# Editing a nanobody against TonB

The surface of TonB that this nanobody covers is a patch of strands and neighbouring loops, where lysines lie among valines, prolines and other nonpolar residues. Every structure and binding effect described here is computed rather than measured.

The target, TonB from Pseudomonadota: MSFLRSATVLAASLMIALAAHAAPKIVKKVPPDFPAEASKKGISTGVVKAKLVIEADGKVSDVEIVEAEPKRVFDRAVKAALMEWKFEPGEKTSHEVKLVFKNED

The starting nanobody: QVQLQESGGGLVQAGGSLRLSCAASGGISSIKGMAWFRQAPGKAREFAAGINIVYGFTDYEDSVKGRFTISRDNAKNTMYLQMNSLKPEDTAVYYCAAKVGDAWLLSTEPSEYDYWGKGTQVTVSS

Predicted complex (target, then binder):
Amino acid sequence: MSFLRSATVLAASLMIALAAHAAPKIVKKVPPDFPAEASKKGISTGVVKAKLVIEADGKVSDVEIVEAEPKRVFDRAVKAALMEWKFEPGEKTSHEVKLVFKNED
Amino acid sequence: QVQLQESGGGLVQAGGSLRLSCAASGGISSIKGMAWFRQAPGKAREFAAGINIVYGFTDYEDSVKGRFTISRDNAKNTMYLQMNSLKPEDTAVYYCAAKVGDAWLLSTEPSEYDYWGKGTQVTVSS
């Protein structure tokens, strides 16, 4: 009877192996809003590359704009959206993403 | 289901060129983005180049920028990777990938891509 409970310890070892270091996976994505100010200026497209700092619990703690075309048009919308993203828990890390803007009718 | 088939890999001397092709078939109207990833021995699979099918924007990993050009022939549903000025560091298995969601995201993360080719080996000798 007591020897069968030793197998439960082996199952706990498998859970440790499943928590092994892995690349972060996106769990929640929030698209950025197209800024009304951009469309008023006749800016209909944009591309922004951003670097996210992802905490161990999967939350985004910081967003840095790495490249943007046009500059300083979509930055705020990108930061607002990316701060709402969530990743699978893991080790603290950073990743780059590129977002594409298109004004639609 | 979307199916992807790579071709054009091989052995080339440093400084040479190769052109990779990725033919897409199946539910291709759902594709929003395509990319090339590469995996060198002992390394993680990494983004090399991507194209947003809907809006036409491209992106490149810094180490290939200016040497690699991604393009697409919409009539043939084929994506290309023109690789010039090849270096031994470019040696890897190259994978074609396609995503069907989030037209607003040109992702560099492998987990964001829904369909994958089997890969084609590129070997650059010094």
């Amino acid at each position: 009877m007591s020897f069968l409970r030793s197998a439960t310890v082996l199952a706990a070892s498998l859970m440790i192996a499943l928590a092994a270091h892995a690349a972060p996976k996106i769990v929640k994505k929030v698209p950025p809003d197209f800024p009304a100010e951009a469309s008023k200026k006749g800016i209909s497209t944009g591309v922004v590359k951003a670097k996210l700092v992802i905490e161990a619990d999967g939350k985004v703690s910081d967003v840095e704009i790495v490249e943007a075309e046009p500059k300083r048009v979509f930055d705020r919308a990108v930061k607002a959206a990316l701060m709402e993203w969530k990743f699978e828990p893991g080790e603290k890390t950073s990743h780059e993403v590129k977002l594409v803007f298109k004004n639609e009718d | 289901q979307v199916q992807l088939q790579e071709s054009g890999g091989g052995l080339v001397q440093a400084g040479g060129s190769l052109r990779l092709s990725c033919a897409a078939s199946g539910g291709i109207s759902s594709i929003k983005g395509m990319a090339w990833f590469r995996q060198a021995p002992g390394k993680a699979r990494e983004f090399a180049a991507g194209i947003n099918i809907v809006y036409g924007f491209t992106d490149y990993e810094d180490s290939v920028k200016g040497r690699f050009t991604i393009s697409r022939d919409n009539a043939k549903n084929t994506m290309y990777l023109q690789m010039n000025s090849l270096k031994p560091e470019d040696t890897a298995v190259y994978y074609c990938a396609a995503k069907v969601g989030d037209a607003w995201l040109l992702s560099t993360e492998p987990s964001e891509y829904d369909y994958w080719g089997k890969g084609t080996q590129v070997t650059v000798s010094s």

Residues are numbered sequentially along each chain, not by an antibody scheme. In the starting model, the binder's CDR2 loop lies against target Val47, Lys98 and Val100. In CDR3, Trp104 nestles among target Lys29, Val30, Pro31, Pro32, Trp85 and Leu99, while Asp102 and Glu112 form salt bridges with target Lys29.

Each mutant is made from, and compared with, the best design so far, called the parent sequence.

## Y55A

Is Y55A an edit I'd regret ordering?

Prediction: No, it improves binding and is carried forward. In CDR2, Tyr55 rests on target Val100 and Lys102 and hydrogen-bonds to target Glu104. Alanine only grazes the first two, but binder Asn52 now reaches target Val100, and binder Phe57 reaches target Gly46. Removing the bulky ring may let the loop settle closer.

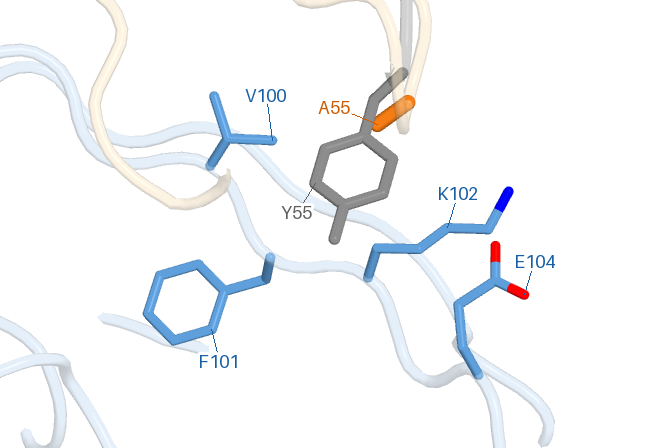
Y55A near target Val100, Lys102 and Glu104, with the old side chain gray, the new one orange and target residues blue. Each close-up shows one of several predicted models, with close polar atoms joined by dashes; some don't hold up in repeat predictions, and the text doesn't count them.

## L106M

How does the L106M mutant bind compared with the parent sequence?

Prediction: It binds more tightly and becomes the parent sequence. In CDR3, Leu106 lies against target Lys98, and their backbones share a hydrogen bond. Methionine keeps both interactions and restores a contact with target Val100 that leucine makes in the starting design but not after Y55A. Its long, flexible chain probably spans the two residues more easily.

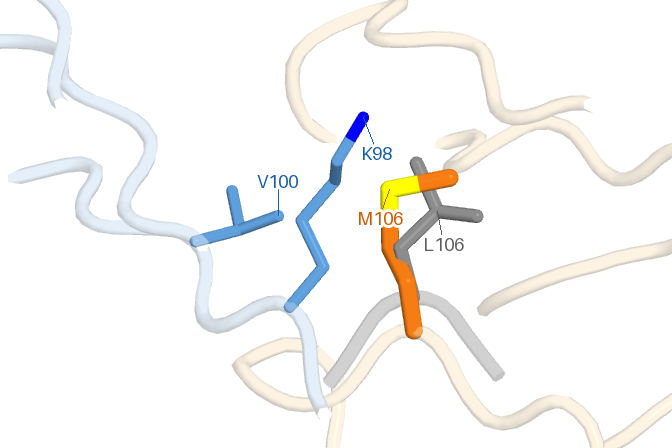
L106M beside target Lys98 and Val100.

## F57Y

What is the net effect of F57Y on binding?

Prediction: Essentially none, so Phe57 stays. Both rings cover target Gly46, Val47 and Val100. Tyrosine adds a hydrogen bond to the Gly46 backbone, while binder Lys65, in the framework, comes near the like-charged target Lys49. Repulsion, or the cost of stripping water from the hydroxyl, may offset the new bond.

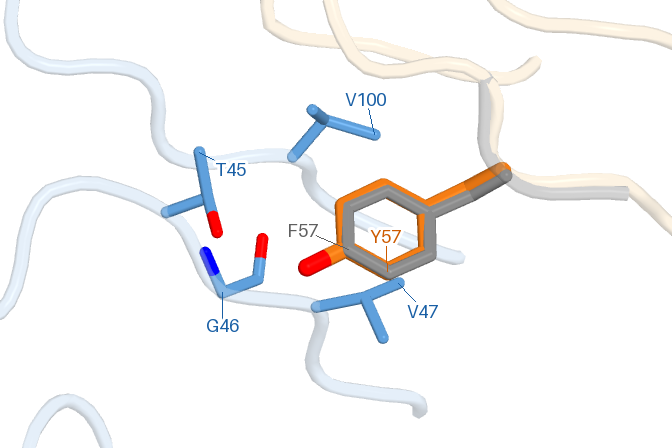
F57Y beside target Gly46, Val47 and Val100.

## D59V, A103S and E112D

Could you tell me whether the D59V, A103S, E112D mutant gains or loses affinity?

Prediction: It loses a great deal and is dropped. The binder adopts a different pose. Val59 touches target Val100 but cannot replace the salt bridge from Asp59 to target Lys98. The shorter Asp112 still pairs with target Lys29 but no longer packs against it or target Ile26. Position 103 skims the target either way. The lost charge pair is a plausible cause, though no edit is isolated.

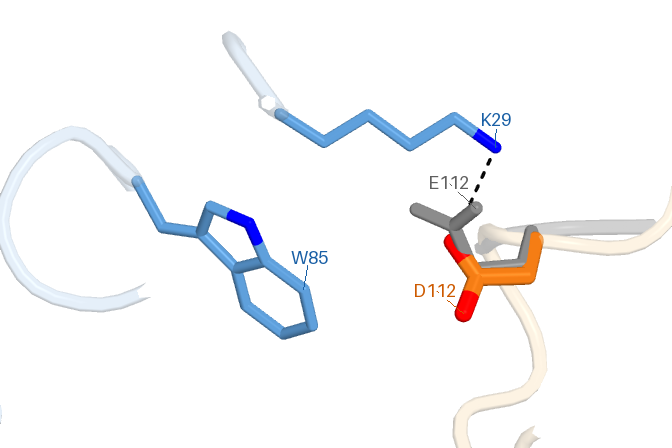
E112D near target Lys29 and Trp85, with the old binder laid onto the new pose.

## F57L

Does F57L raise binding?

Prediction: No, it lowers it, and Phe57 stays. Leucine reaches target Val47 and Val100 but misses Gly46. Nearby, binder Thr58 loses its backbone hydrogen bond to target Lys98, binder Asp59 stops packing on that lysine, and binder Met106 leaves target Val100. A flat ring seems to seat this region better than a branched chain.

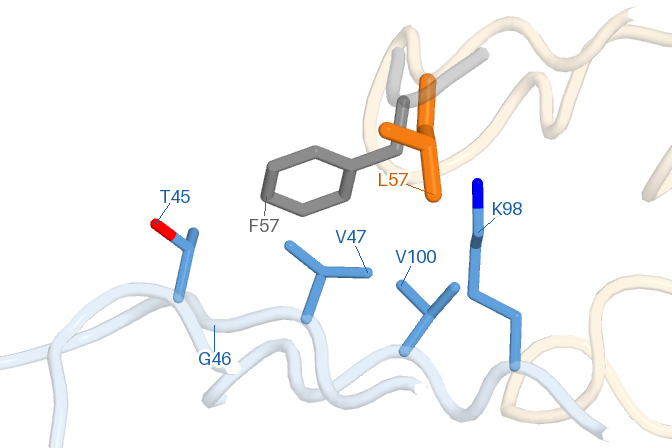
F57L among target Gly46, Val47, Lys98 and Val100.

## D59N, W104Y and L105F

What is the call on D59N, W104Y and L105F together: keep, cut or indifferent?

Prediction: Cut; binding worsens sharply. The pose changes, and Asn59 offers target Lys98 a hydrogen bond in place of a salt bridge. Tyr104 leaves most of the tryptophan's site for target Pro32, Asp33 and Phe34, and its backbone pairs with target Lys102 instead of Val100. Phe105 gives up target Trp85 and takes over part of the vacated site. CDR3 appears to slip out of register, though any of the edits could be responsible.

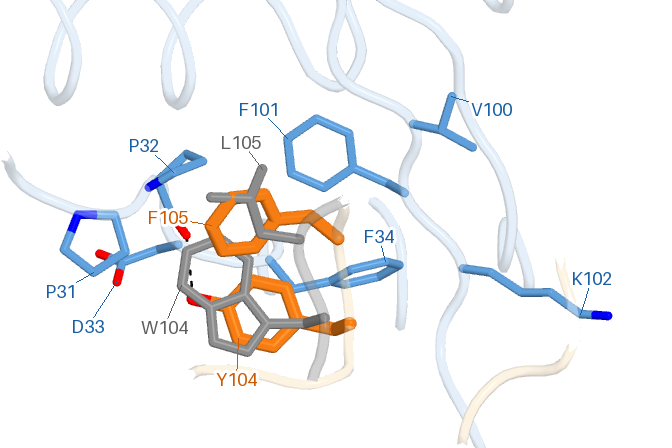
W104Y and L105F near target Pro31, Pro32, Phe34 and Lys102, with the old binder laid onto the new pose.

## F57R

Would I regret ordering F57R?

Prediction: Probably; binding gets much worse, so Phe57 stays. The mutant cannot be placed reliably on the target, leaving no new contacts to read. Arginine presumably suits neither the nonpolar patch of target Gly46, Val47 and Val100 nor the positively charged lysines nearby.

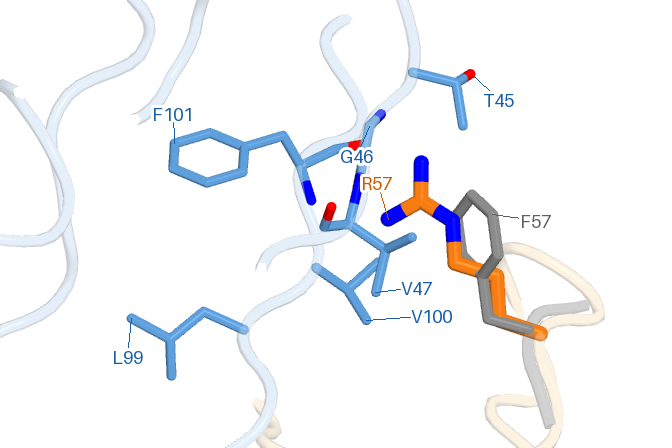
F57R near target Gly46, Val47 and Val100, with the mutant laid onto the earlier design's pose.

## L105V

How does the L105V mutant bind relative to the parent sequence?

Prediction: It binds far more weakly and is discarded. Leu105 in CDR3 leans on target Trp85, whereas valine touches only target Leu99. Binder Glu112 also loses its packing and salt bridge with target Lys29. Valine may be too short to reach the tryptophan and hold this part of the loop in place.

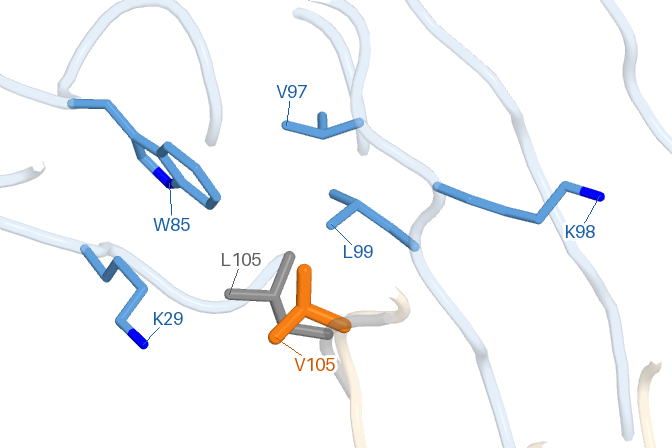
L105V among target Lys29, Trp85 and Leu99.

## F57Y, L105I and E109L

What do F57Y, L105I and E109L do to binding overall?

Prediction: They give a net gain, and all three enter the parent sequence. Ile105 keeps target Trp85 and adds target Lys29 and Leu99. In CDR3, Glu109 touches target Ala23 and hydrogen-bonds to target His95; leucine instead packs against Pro24, Ile26 and His95, a good setting for a nonpolar chain. Tyr57 again bonds to the target Gly46 backbone.

Elsewhere, binder Val54 gains a backbone hydrogen bond to target Lys102 and binder Asp59 a salt bridge to target Lys49, although binder Lys65 also nears Lys49 and binder Glu112 packs less. Since F57Y alone makes little difference, the gain probably involves one or both CDR3 edits.

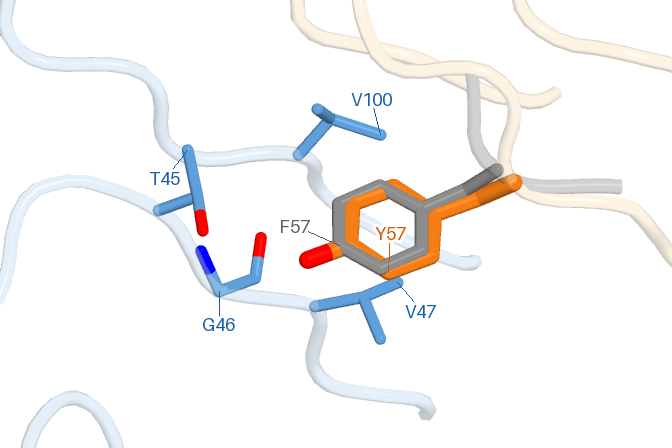
F57Y next to target Gly46, Val47 and Val100.

## T108P

Does the T108P mutant gain or lose affinity?

Prediction: It loses heavily and is set aside. Thr108 only brushes target His95 and Glu96, yet the mutant has no dependable pose. Lost contacts hardly explain this. Proline restricts the backbone and removes an amide hydrogen, so it may distort CDR3.

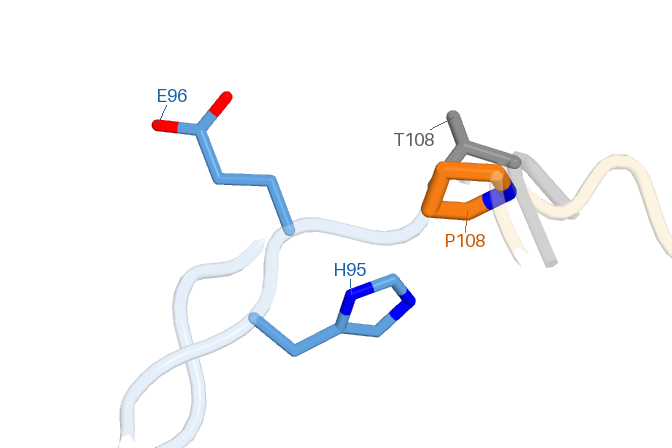
T108P near target His95 and Glu96, with the mutant laid onto the earlier design's pose.

## Y57M

Does Y57M strengthen binding?

Prediction: No, it weakens it greatly, and Tyr57 stays. Methionine retains target Val47 and Val100 but loses both the packing and the hydrogen bond at Gly46. Binder Asn52 also comes away from target Val100. As with leucine, being hydrophobic seems insufficient without the ring's broad face.

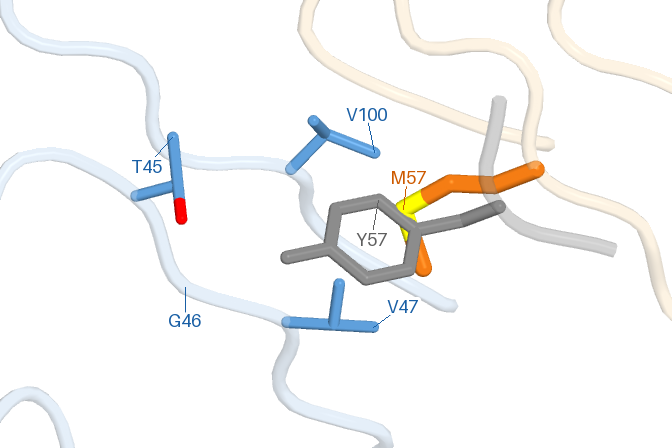
Y57M beside target Gly46, Val47 and Val100.

## D102E, M106F and L109Y

Keep, cut or indifferent: what is the call on D102E, M106F and L109Y?

Prediction: Cut; binding is much worse. Glu102 preserves the salt bridge to target Lys29 and adds packing there. Phe106 holds target Lys98 but loses Val100. Tyr109 trades target Pro24 and Ile26 for Ala23 and a hydrogen bond to His95. In CDR2, Tyr57 swaps target Gly46 for Lys98, and Asn52 leaves target Val100. The new rings may fit poorly, but the three effects cannot be separated.

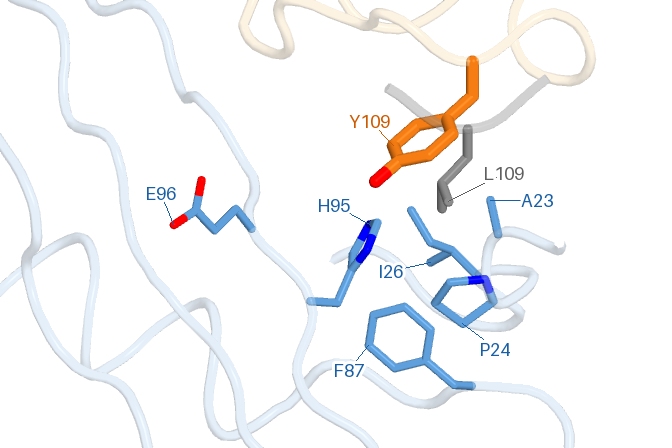
L109Y among target Ala23, Pro24, Ile26 and His95.

## T58N, I105L and S111Y

Is the T58N, I105L, S111Y mutant one I'd regret ordering?

Prediction: Probably; binding gets worse, and the parent sequence stands. Asn58 loses the backbone hydrogen bond to target Lys98, and Leu105 keeps only target Trp85. Where Ser111 scarcely meets the target, tyrosine packs on Pro24 and Lys25 and bonds to the Pro24 and Ile26 backbones. However, binder Leu109 loses target Pro24, and the links from CDR2 to the target Gly46 backbone and Lys49 break. The losses apparently outweigh the additions, with no single edit shown to be the cause.

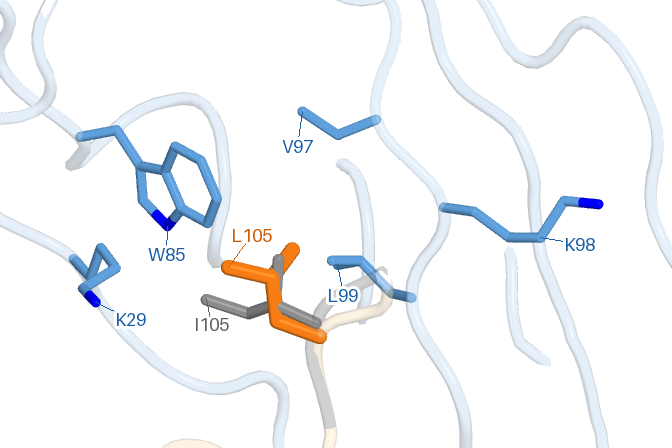
I105L among target Lys29, Trp85 and Leu99.

## Y57F

How does binding of the Y57F mutant compare with the parent sequence?

Prediction: It binds about as well, so Tyr57 is retained. Phenylalanine gives up the hydrogen bond to target Gly46 but still covers Gly46, Val47 and Val100. This mirrors F57Y and suggests that the ring matters much more than its hydroxyl.

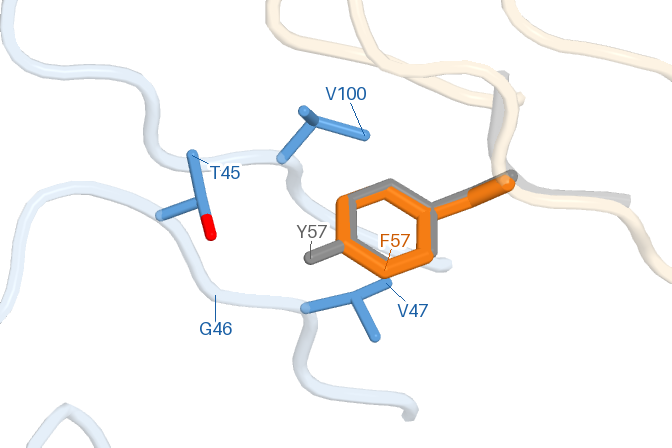
Y57F beside target Gly46, Val47 and Val100.

## Y57N, W104F and S111T

What is the net effect of combining Y57N, W104F and S111T?

Prediction: A large loss in binding, so none is adopted. No trustworthy pose emerges. Asn57 removes the ring covering target Gly46 and Val47, and Phe104 shrinks the side chain spanning target Lys29 to Pro32, Trp85 and Leu99. Either seems a likelier cause than the mild change at peripheral position 111, but that remains an inference.

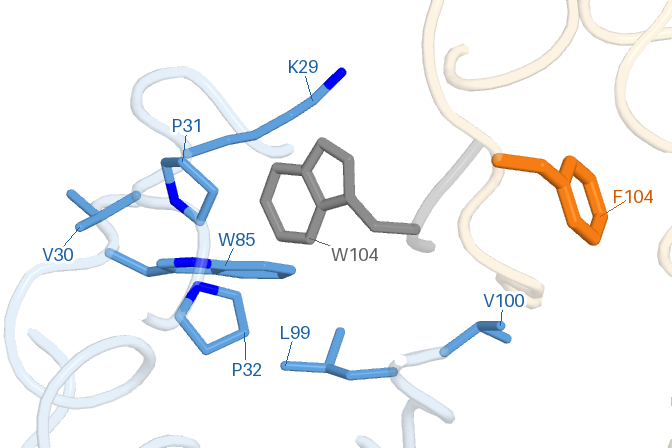
W104F near target Pro31, Pro32, Trp85 and Leu99, with the mutant laid onto the earlier design's pose.

## V54T, T58E and M106Q

Can you tell me whether V54T, T58E and M106Q together raise or lower affinity?

Prediction: They lower it steeply and are dropped. The pose shifts. Thr54 loses the backbone hydrogen bond to target Lys102, and Glu58 finds no stable partner despite the nearby lysines. Gln106 keeps the backbone bond to target Lys98 but none of methionine's packing, while binder Asn52 and Tyr57 lose target Val100 and Gly46, respectively. Added polarity may collectively loosen the fit.

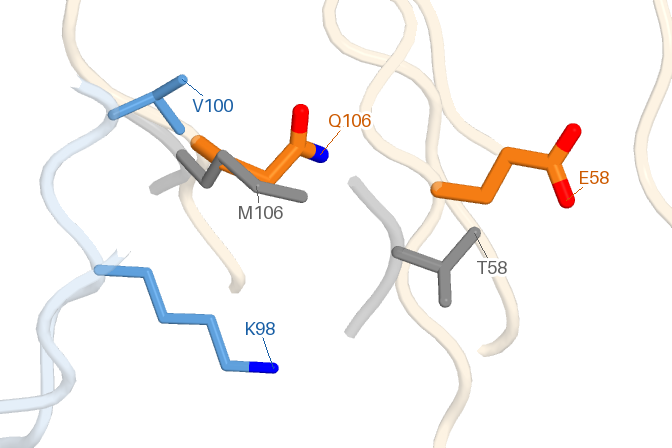
M106Q and T58E near target Lys98 and Val100.

## M106V

Does M106V raise binding?

Prediction: No, it lowers it markedly, and Met106 stays. The backbone hydrogen bond to target Lys98 survives, but packing on Lys98 and Val100 disappears, and binder Ile105 loses target Lys29. Valine is probably too short, which suggests that backbone pairing alone is not enough here.

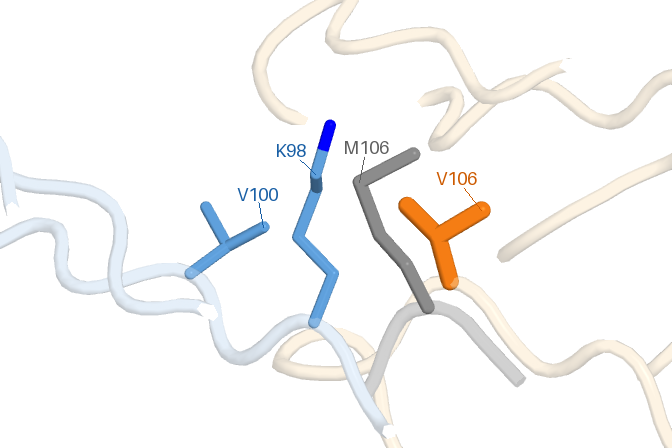
M106V beside target Lys98 and Val100.

## The resulting design

The best design overall carries Y55A, F57Y, L105I, L106M and E109L. It is predicted to bind far better than the starting nanobody, with a confidently modelled interface.

Its sequence: QVQLQESGGGLVQAGGSLRLSCAASGGISSIKGMAWFRQAPGKAREFAAGINIVAGYTDYEDSVKGRFTISRDNAKNTMYLQMNSLKPEDTAVYYCAAKVGDAWIMSTLPSEYDYWGKGTQVTVSS

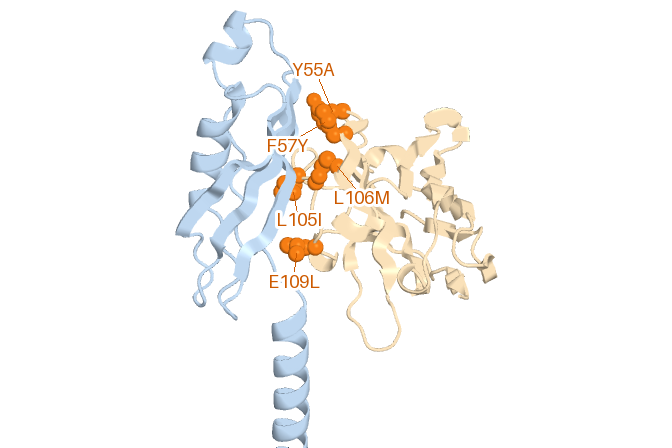
The whole final complex, with the target pale blue, the binder pale orange and side chains that differ from the start as orange spheres.

## What TonB wants from a binder

The predictions favor backbone hydrogen bonds along the target strand from Lys98 to Lys102, made by binder positions 54, 58, 104 and 106 and flanked by nonpolar packing. In CDR2, they favor an aromatic ring at 57, either phenylalanine or tyrosine, over target Gly46, Val47 and Val100, and alanine over tyrosine at 55.

In CDR3, they favor methionine at 106 across target Lys98 and Val100, and a side chain at 105 that reaches target Trp85. Ile105 and Leu109 belong to the best combination, although their separate contributions are unknown. Trp104 contacts a broad site around target Pro31 and Trp85 and looks worth preserving, but is only ever replaced alongside other edits. The same caveat applies to the acidic residues at 59, 102 and 112, which pair with target Lys49, Lys98 and Lys29.

The predictions disfavor leucine, methionine or arginine at 57, valine at 105 or 106, and proline at 108.